# Fitting a nanobody to ribosomal protein L7ae

How does a binder cover a greasy patch while accommodating the charges beside it? This site on 50S ribosomal protein L7ae, from a Bacillota bacterium, poses that problem: a mostly helical surface mixes leucine, methionine and phenylalanine with arginine and glutamate.

The target: MSYLNMLGLAQAAGAVVAGEGAVEAALRKSRVRLLLLASDASSNTTKRFRNLARRFQVPLLVIPASKDELGKCIGKGMRAVVGLTRHEFARLIEQGVQHEERAKTL

The starting nanobody: QVQLVETGGGLVQPGGSLKLSCAASGSISSAIALGWYRQAPGKQRELVATMTSGGDTASEDSVKGRFTISRDNAKNTVYLQMNSLKPEDTAVYYCNAMYLRGGVREYWGQGTQVTVSS

Backbone model:
């Protein structure tokens, strides 16, 4: 199962927050375990969330998926940023991203 | 309601192996996530390994390469193969199953003790 399909499962389980405002609010409440940033996020969005991730000490991954792909996998329109709120899904998605990167380099 | 019962714990020497089993009273093929957690005395319960319905797995770095989660859907059983056991693996091990049934429903077993000591 791809990490995007795992994101869809996480969304169904209520473990995803999506969109810049909702993700920032969840960060300020210490609810985010992992941040994901789409590969084509704007420079403003990228800078904003790198700074927030550093401030709140939350790991951030820039994933190969576009904003369109990221939104589609959770049943929504384009999303530049999502946050995982449960550590189980954060670990599964981290490992899924790493697995796909290794498969590309072999 | 799903009941989970862990078995296979016990006393083992460092470097040894154990295989834990978690028998479920309901279907595990419909669970969105299955997992093994552990809790050592005085510590918080921590994730050890997890598996999705599609068979994708993840494990914590401290057990990666040593512990393997697996399942048998026909037997409604989840397994944890533990190799190269260390004293720091000593804990109560819990099985967890997560379902989506109008919301998230989680079920926990009662736990099985694993003790790694000379």

Every structure and every verdict on binding here comes from prediction, not measurement. Numbering runs sequentially along each chain, without an antibody scheme. Each trial makes one swap in the reference, the best design so far. Initially that is the starting nanobody, which cannot be placed reliably on the target.

## Thr57Ala

The binder's Thr57, in the CDR2 loop, has no assignable contacts yet. What does trimming it to alanine do to affinity?

It lowers predicted affinity. The placement remains uncertain, so contacts offer no explanation.

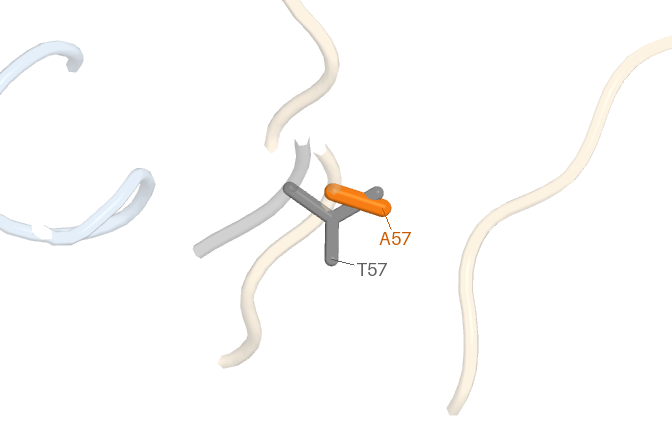
Thr57Ala, old binder overlaid on the new pose, with the old side chain gray, the new orange, and no target residue (otherwise blue) close enough to draw. Throughout, dashed lines are the polar contacts of just the one model drawn; a bond that most other predictions lack is treated as absent in the text.

## Thr50Lys

Thr50, also in CDR2, likewise has no known partners. If the binder carried a positively charged lysine here, would binding get stronger?

No, it is predicted to weaken instead. Neither version settles convincingly on the target, leaving the cause open.

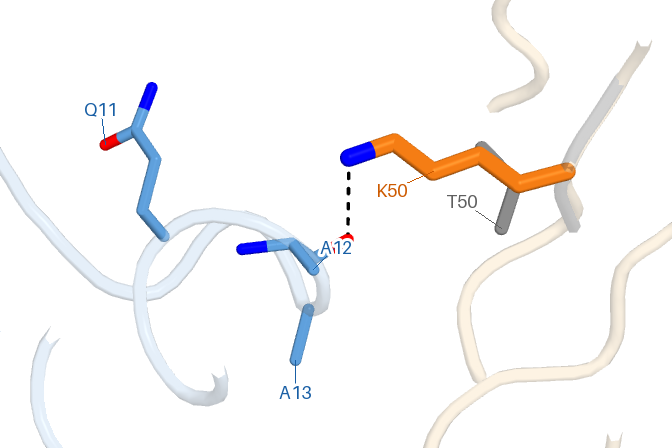
Thr50Lys, old binder overlaid on the new pose, near target Gln11, Ala12 and Ala13.

## Gly54Glu

CDR2's Gly54 has no side chain and no established contacts. Does binding get worse or better with glutamate?

Better, the prediction says, and this variant becomes the reference. The binder now has a defined pose, with Glu54 against the target's Met1. The added surface may help, as may a less flexible loop.

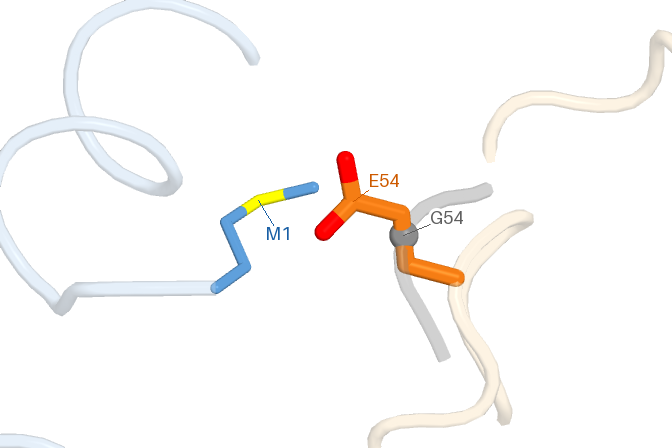
Gly54Glu beside target Met1.

## Met98Ile

In the new reference, Met98 of CDR3 rests against the target's Arg86 and Phe89. Does isoleucine strengthen or weaken the complex?

It weakens the modelled complex, and the pose becomes uncertain. Both residues are hydrophobic, so shape probably matters: isoleucine is shorter and branches near the backbone.

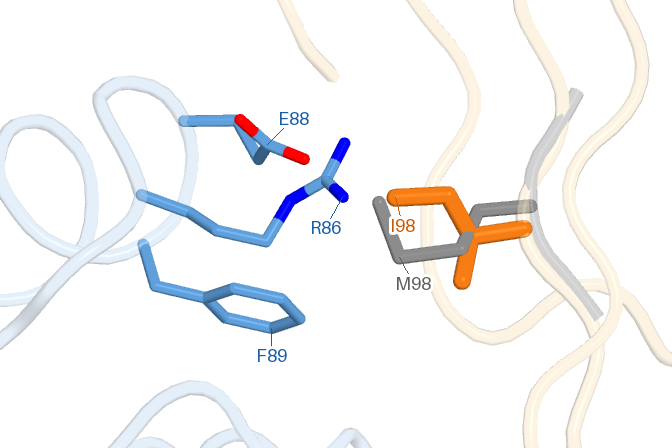
Met98Ile with target Arg86, Glu88 and Phe89.

## Thr57Lys

The binder's Thr57 now makes a backbone hydrogen bond to the target's Gln95. What does lysine here do to affinity?

It lowers computed affinity. The hydrogen bond survives, so that contact cannot explain the loss. Since alanine also fared worse, threonine may support the local backbone shape.

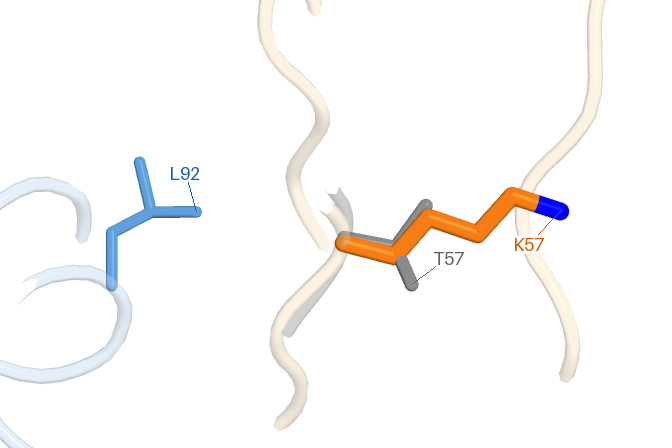
Thr57Lys near target Leu92.

## Met98Glu

If the binder carried glutamate in place of Met98, which touches the target's Arg86 and Phe89, would binding get stronger?

No, it is expected to weaken sharply, and no reliable pose remains. Pairing with the arginine looks plausible, but a charge beside phenylalanine probably costs more than it returns.

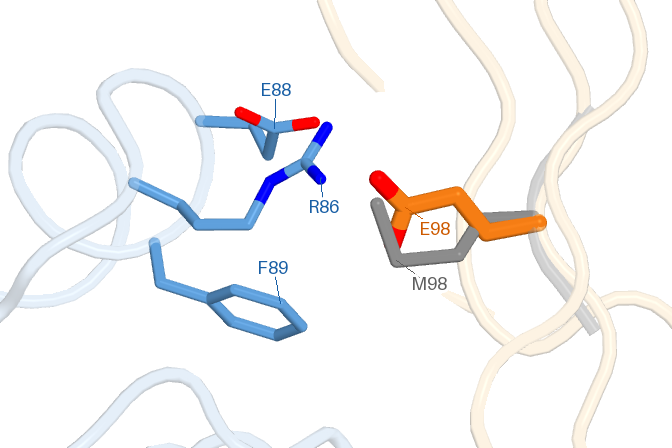
Met98Glu overlaid on the reference pose, with target Arg86, Glu88 and Phe89.

## Asp56Gly

Asp56 in CDR2 hydrogen-bonds to the target's Met1 backbone and leans on its Met6. Does binding get worse or better with glycine?

Much worse, by prediction, with no clear placement. Deleting the side chain presumably sacrifices both contacts and loosens the loop.

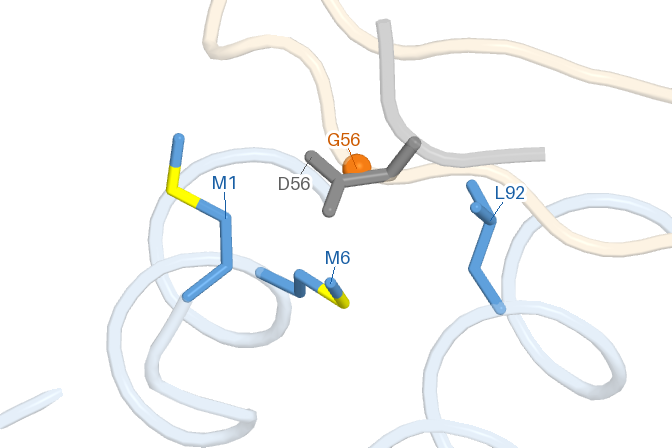
Asp56Gly with target Met1, Met6 and Leu92.

## Val104Tyr

Val104 in CDR3 only grazes the target's Ala13. Does the larger tyrosine strengthen or weaken the complex?

It greatly weakens the predicted complex, which loses its defined arrangement. A light contact need not mean spare room, and the ring may not fit.

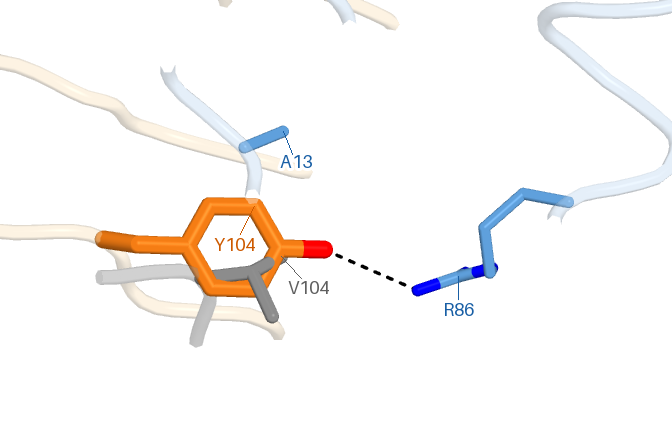
Val104Tyr with target Ala13 and Arg86.

## Ala58His

CDR2's Ala58 nestles against the target's Arg91 and Leu92. What does histidine do to affinity?

It lowers predicted affinity steeply, leaving the pose in doubt. A polar ring probably crowds a spot where a methyl group lets the helix come close.

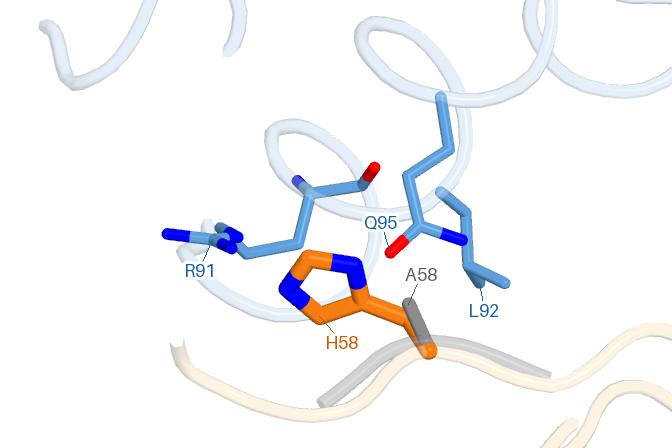
Ala58His overlaid on the reference pose, with target Arg91, Leu92 and Gln95.

## Glu54Gln

The binder's Glu54 lies against the target's Met1. Would binding get stronger with glutamine, its neutral counterpart?

No, modelled binding weakens. Glutamine still touches Met1, which suggests that charge contributes beyond packing. Attraction to the target's amino terminus is possible, though no salt bridge appears.

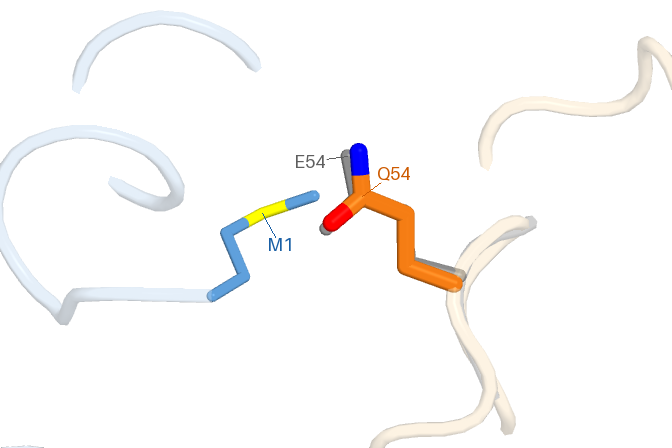
Glu54Gln beside target Met1.

## Asp56Glu

The binder's Asp56 engages the target's Met1 backbone and Met6. Does binding get worse or better with glutamate, one carbon longer?

Far worse, as computed, and the binder has no dependable position. The charge is unchanged, so the hydrogen bond likely depends on aspartate's exact reach.

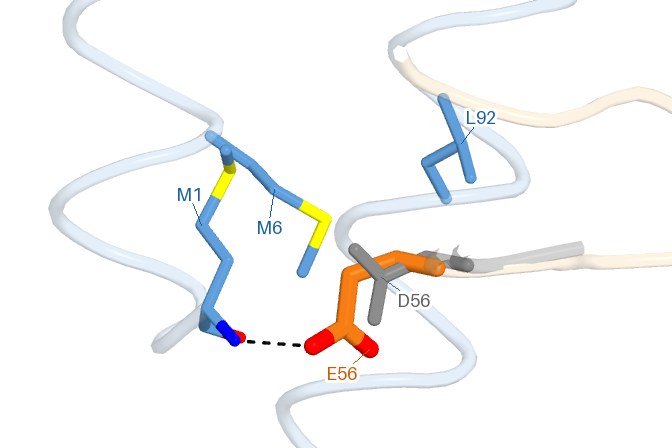
Asp56Glu with target Met1, Met6 and Leu92.

## Ile32Tyr

Ile32 in CDR1 brushes the target's Leu9, Ala13 and Phe89. Does tyrosine strengthen or weaken the complex?

It weakens the modelled complex severely, and no trustworthy pose emerges. This nonpolar corner may lack room for the ring or a partner for its hydroxyl.

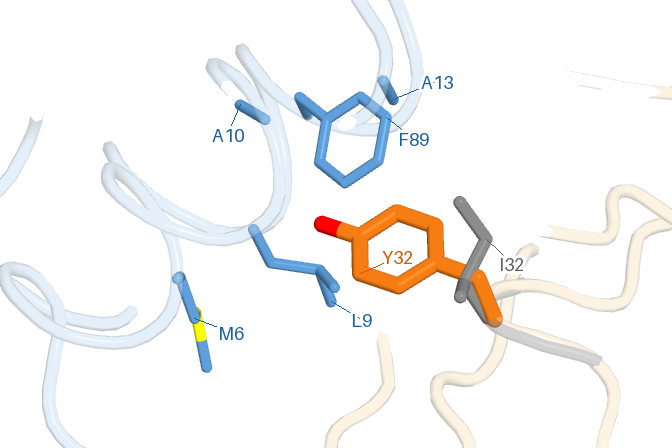
Ile32Tyr overlaid on the reference pose, with target Met6, Leu9, Ala10, Ala13 and Phe89.

## Asp56Thr

What happens to affinity when threonine replaces the binder's Asp56, the partner of the target's Met1 and Met6?

Predicted affinity falls a long way, and the placement is unresolved. Threonine can hydrogen-bond but is neutral and branched. Alongside glycine and glutamate, it suggests that this position needs both aspartate's length and its carboxylate.

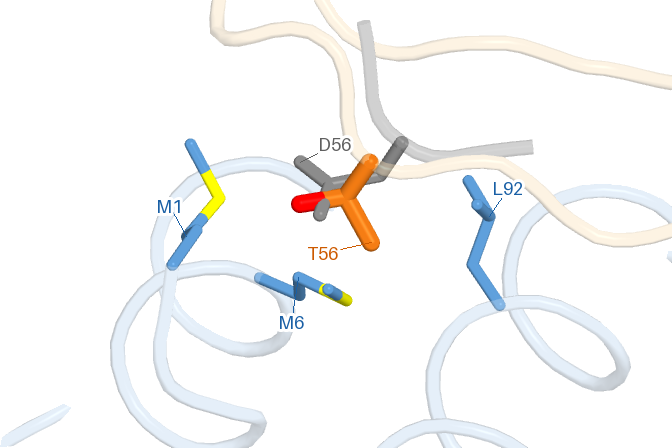
Asp56Thr with target Met1, Met6 and Leu92.

## Ala58Leu

If the binder carried leucine instead of Ala58, against the target's Arg91 and Leu92, would binding get stronger?

No, it is predicted to become much weaker, with no settled pose. Greasy leucine fails as polar histidine does, pointing to size as the likely problem.

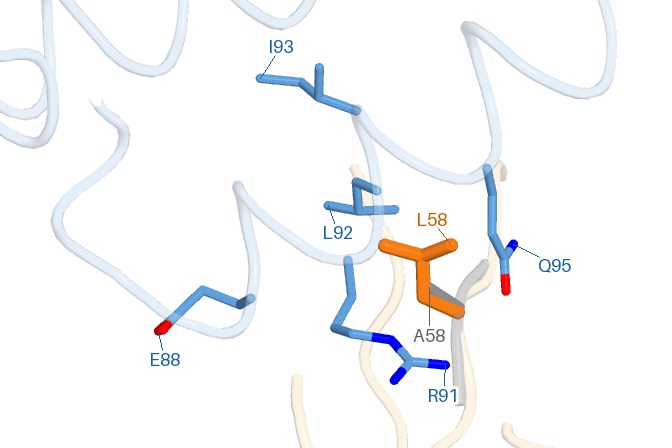
Ala58Leu overlaid on the reference pose, with target Glu88, Arg91, Leu92, Ile93 and Gln95.

## Thr50Asp

In the reference, the binder's Thr50 contacts the target's Glu88 and Leu92. Does binding get worse or better with aspartate?

Much worse, in the prediction, and the pose turns unreliable. Repulsion from Glu88 may contribute. Lysine also lost in the starting design, so either charge may be unwelcome beside Leu92.

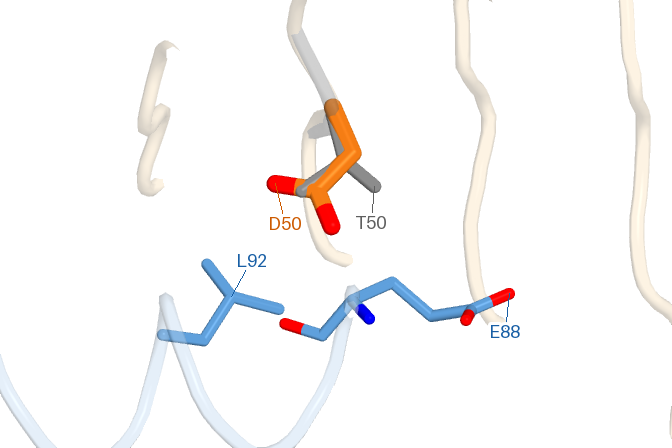
Thr50Asp overlaid on the reference pose, with target Glu88 and Leu92.

## Glu106Trp

CDR3's Glu106 forms a salt bridge with the target's Arg86 but also sits near its negatively charged Glu88. Does tryptophan strengthen or weaken the complex?

It weakens the computed complex drastically, leaving no clear docking. Losing the bridge and adding bulk probably outweigh any relief from repulsion.

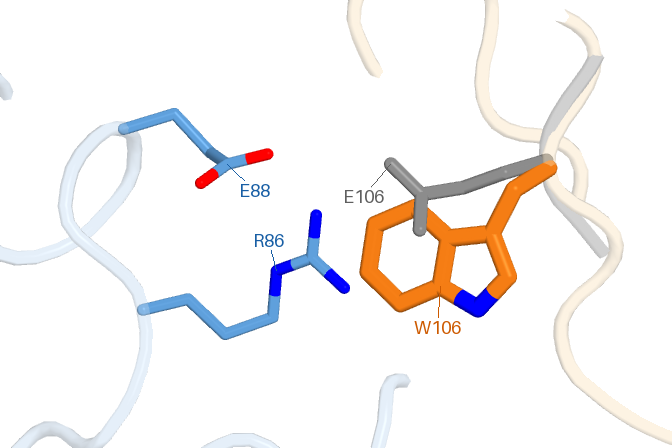
Glu106Trp overlaid on the reference pose, with target Arg86 and Glu88.

## Ala33Leu

Ala33 in CDR1 makes no consistent contact with the target. What does leucine do to affinity?

It raises predicted affinity greatly, and this variant becomes the reference. Leu33 reaches the target's Phe89 and Leu92, probably covering hydrophobic surface that alanine is too short to meet. Elsewhere, the binder's Glu60 gains packing against the target's His87.

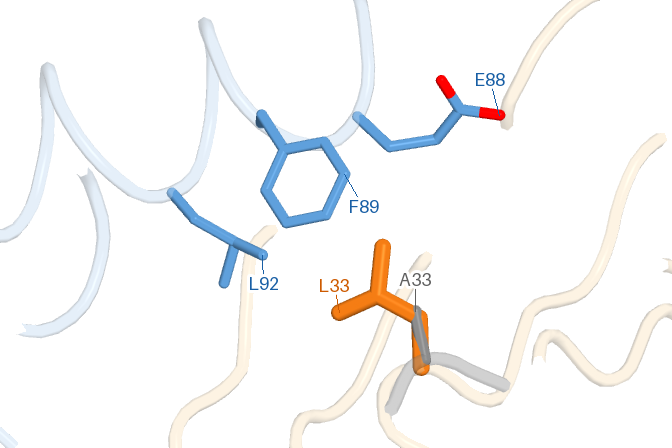
Ala33Leu with target Glu88, Phe89 and Leu92.

## Ala33Leu and Gly54Glu together

The best design carries these two swaps. Its interface is modelled with confidence, and it is predicted to bind far better than the start.

Its sequence: QVQLVETGGGLVQPGGSLKLSCAASGSISSAILLGWYRQAPGKQRELVATMTSEGDTASEDSVKGRFTISRDNAKNTVYLQMNSLKPEDTAVYYCNAMYLRGGVREYWGQGTQVTVSS

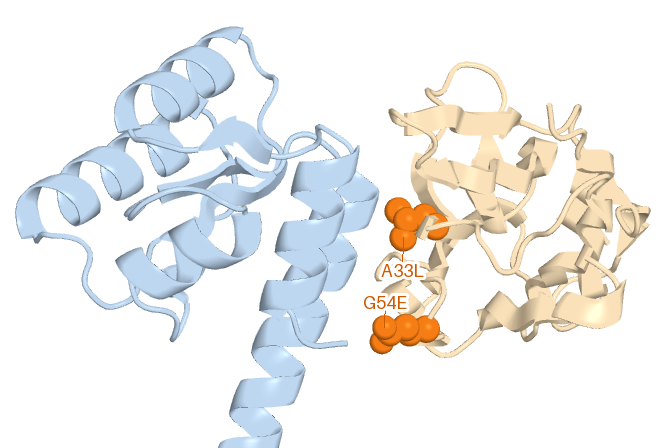
The final complex, target pale blue and binder pale orange, with the Ala33Leu and Gly54Glu side chains as orange spheres.

## What this target wants

The predictions favor a hydrophobic center over the target's Phe89 and Leu92. The binder supplies leucine at 33, flexible methionine at 98, uncharged threonine at 50 and small alanine at 58, with Thr52 alongside. Its Ile32, Leu100 and Val104 extend the aliphatic cover across the target's Leu9, Ala12 and Ala13.

Around that center, they favor well-placed acids: the binder's Glu54 and Asp56 at the target's Met1, and Glu106 at the target's Arg86. Threonine is preferred at binder position 57, with its backbone bond to the target's Gln95. In the framework, Glu60 and Asp61 form salt bridges with the target's Arg91, while Tyr37 and Leu47 meet its Glu88, though no trial tests these residues.

The predictions argue against bulk at binder position 58, tyrosine at 32 or 104, charge at 50, isoleucine or glutamate at 98, and giving up the acids at 54, 56 or 106. Even lengthening Asp56 is costly. Extra hydrophobic size pays at 33, where a short side chain stops shy of a nonpolar patch.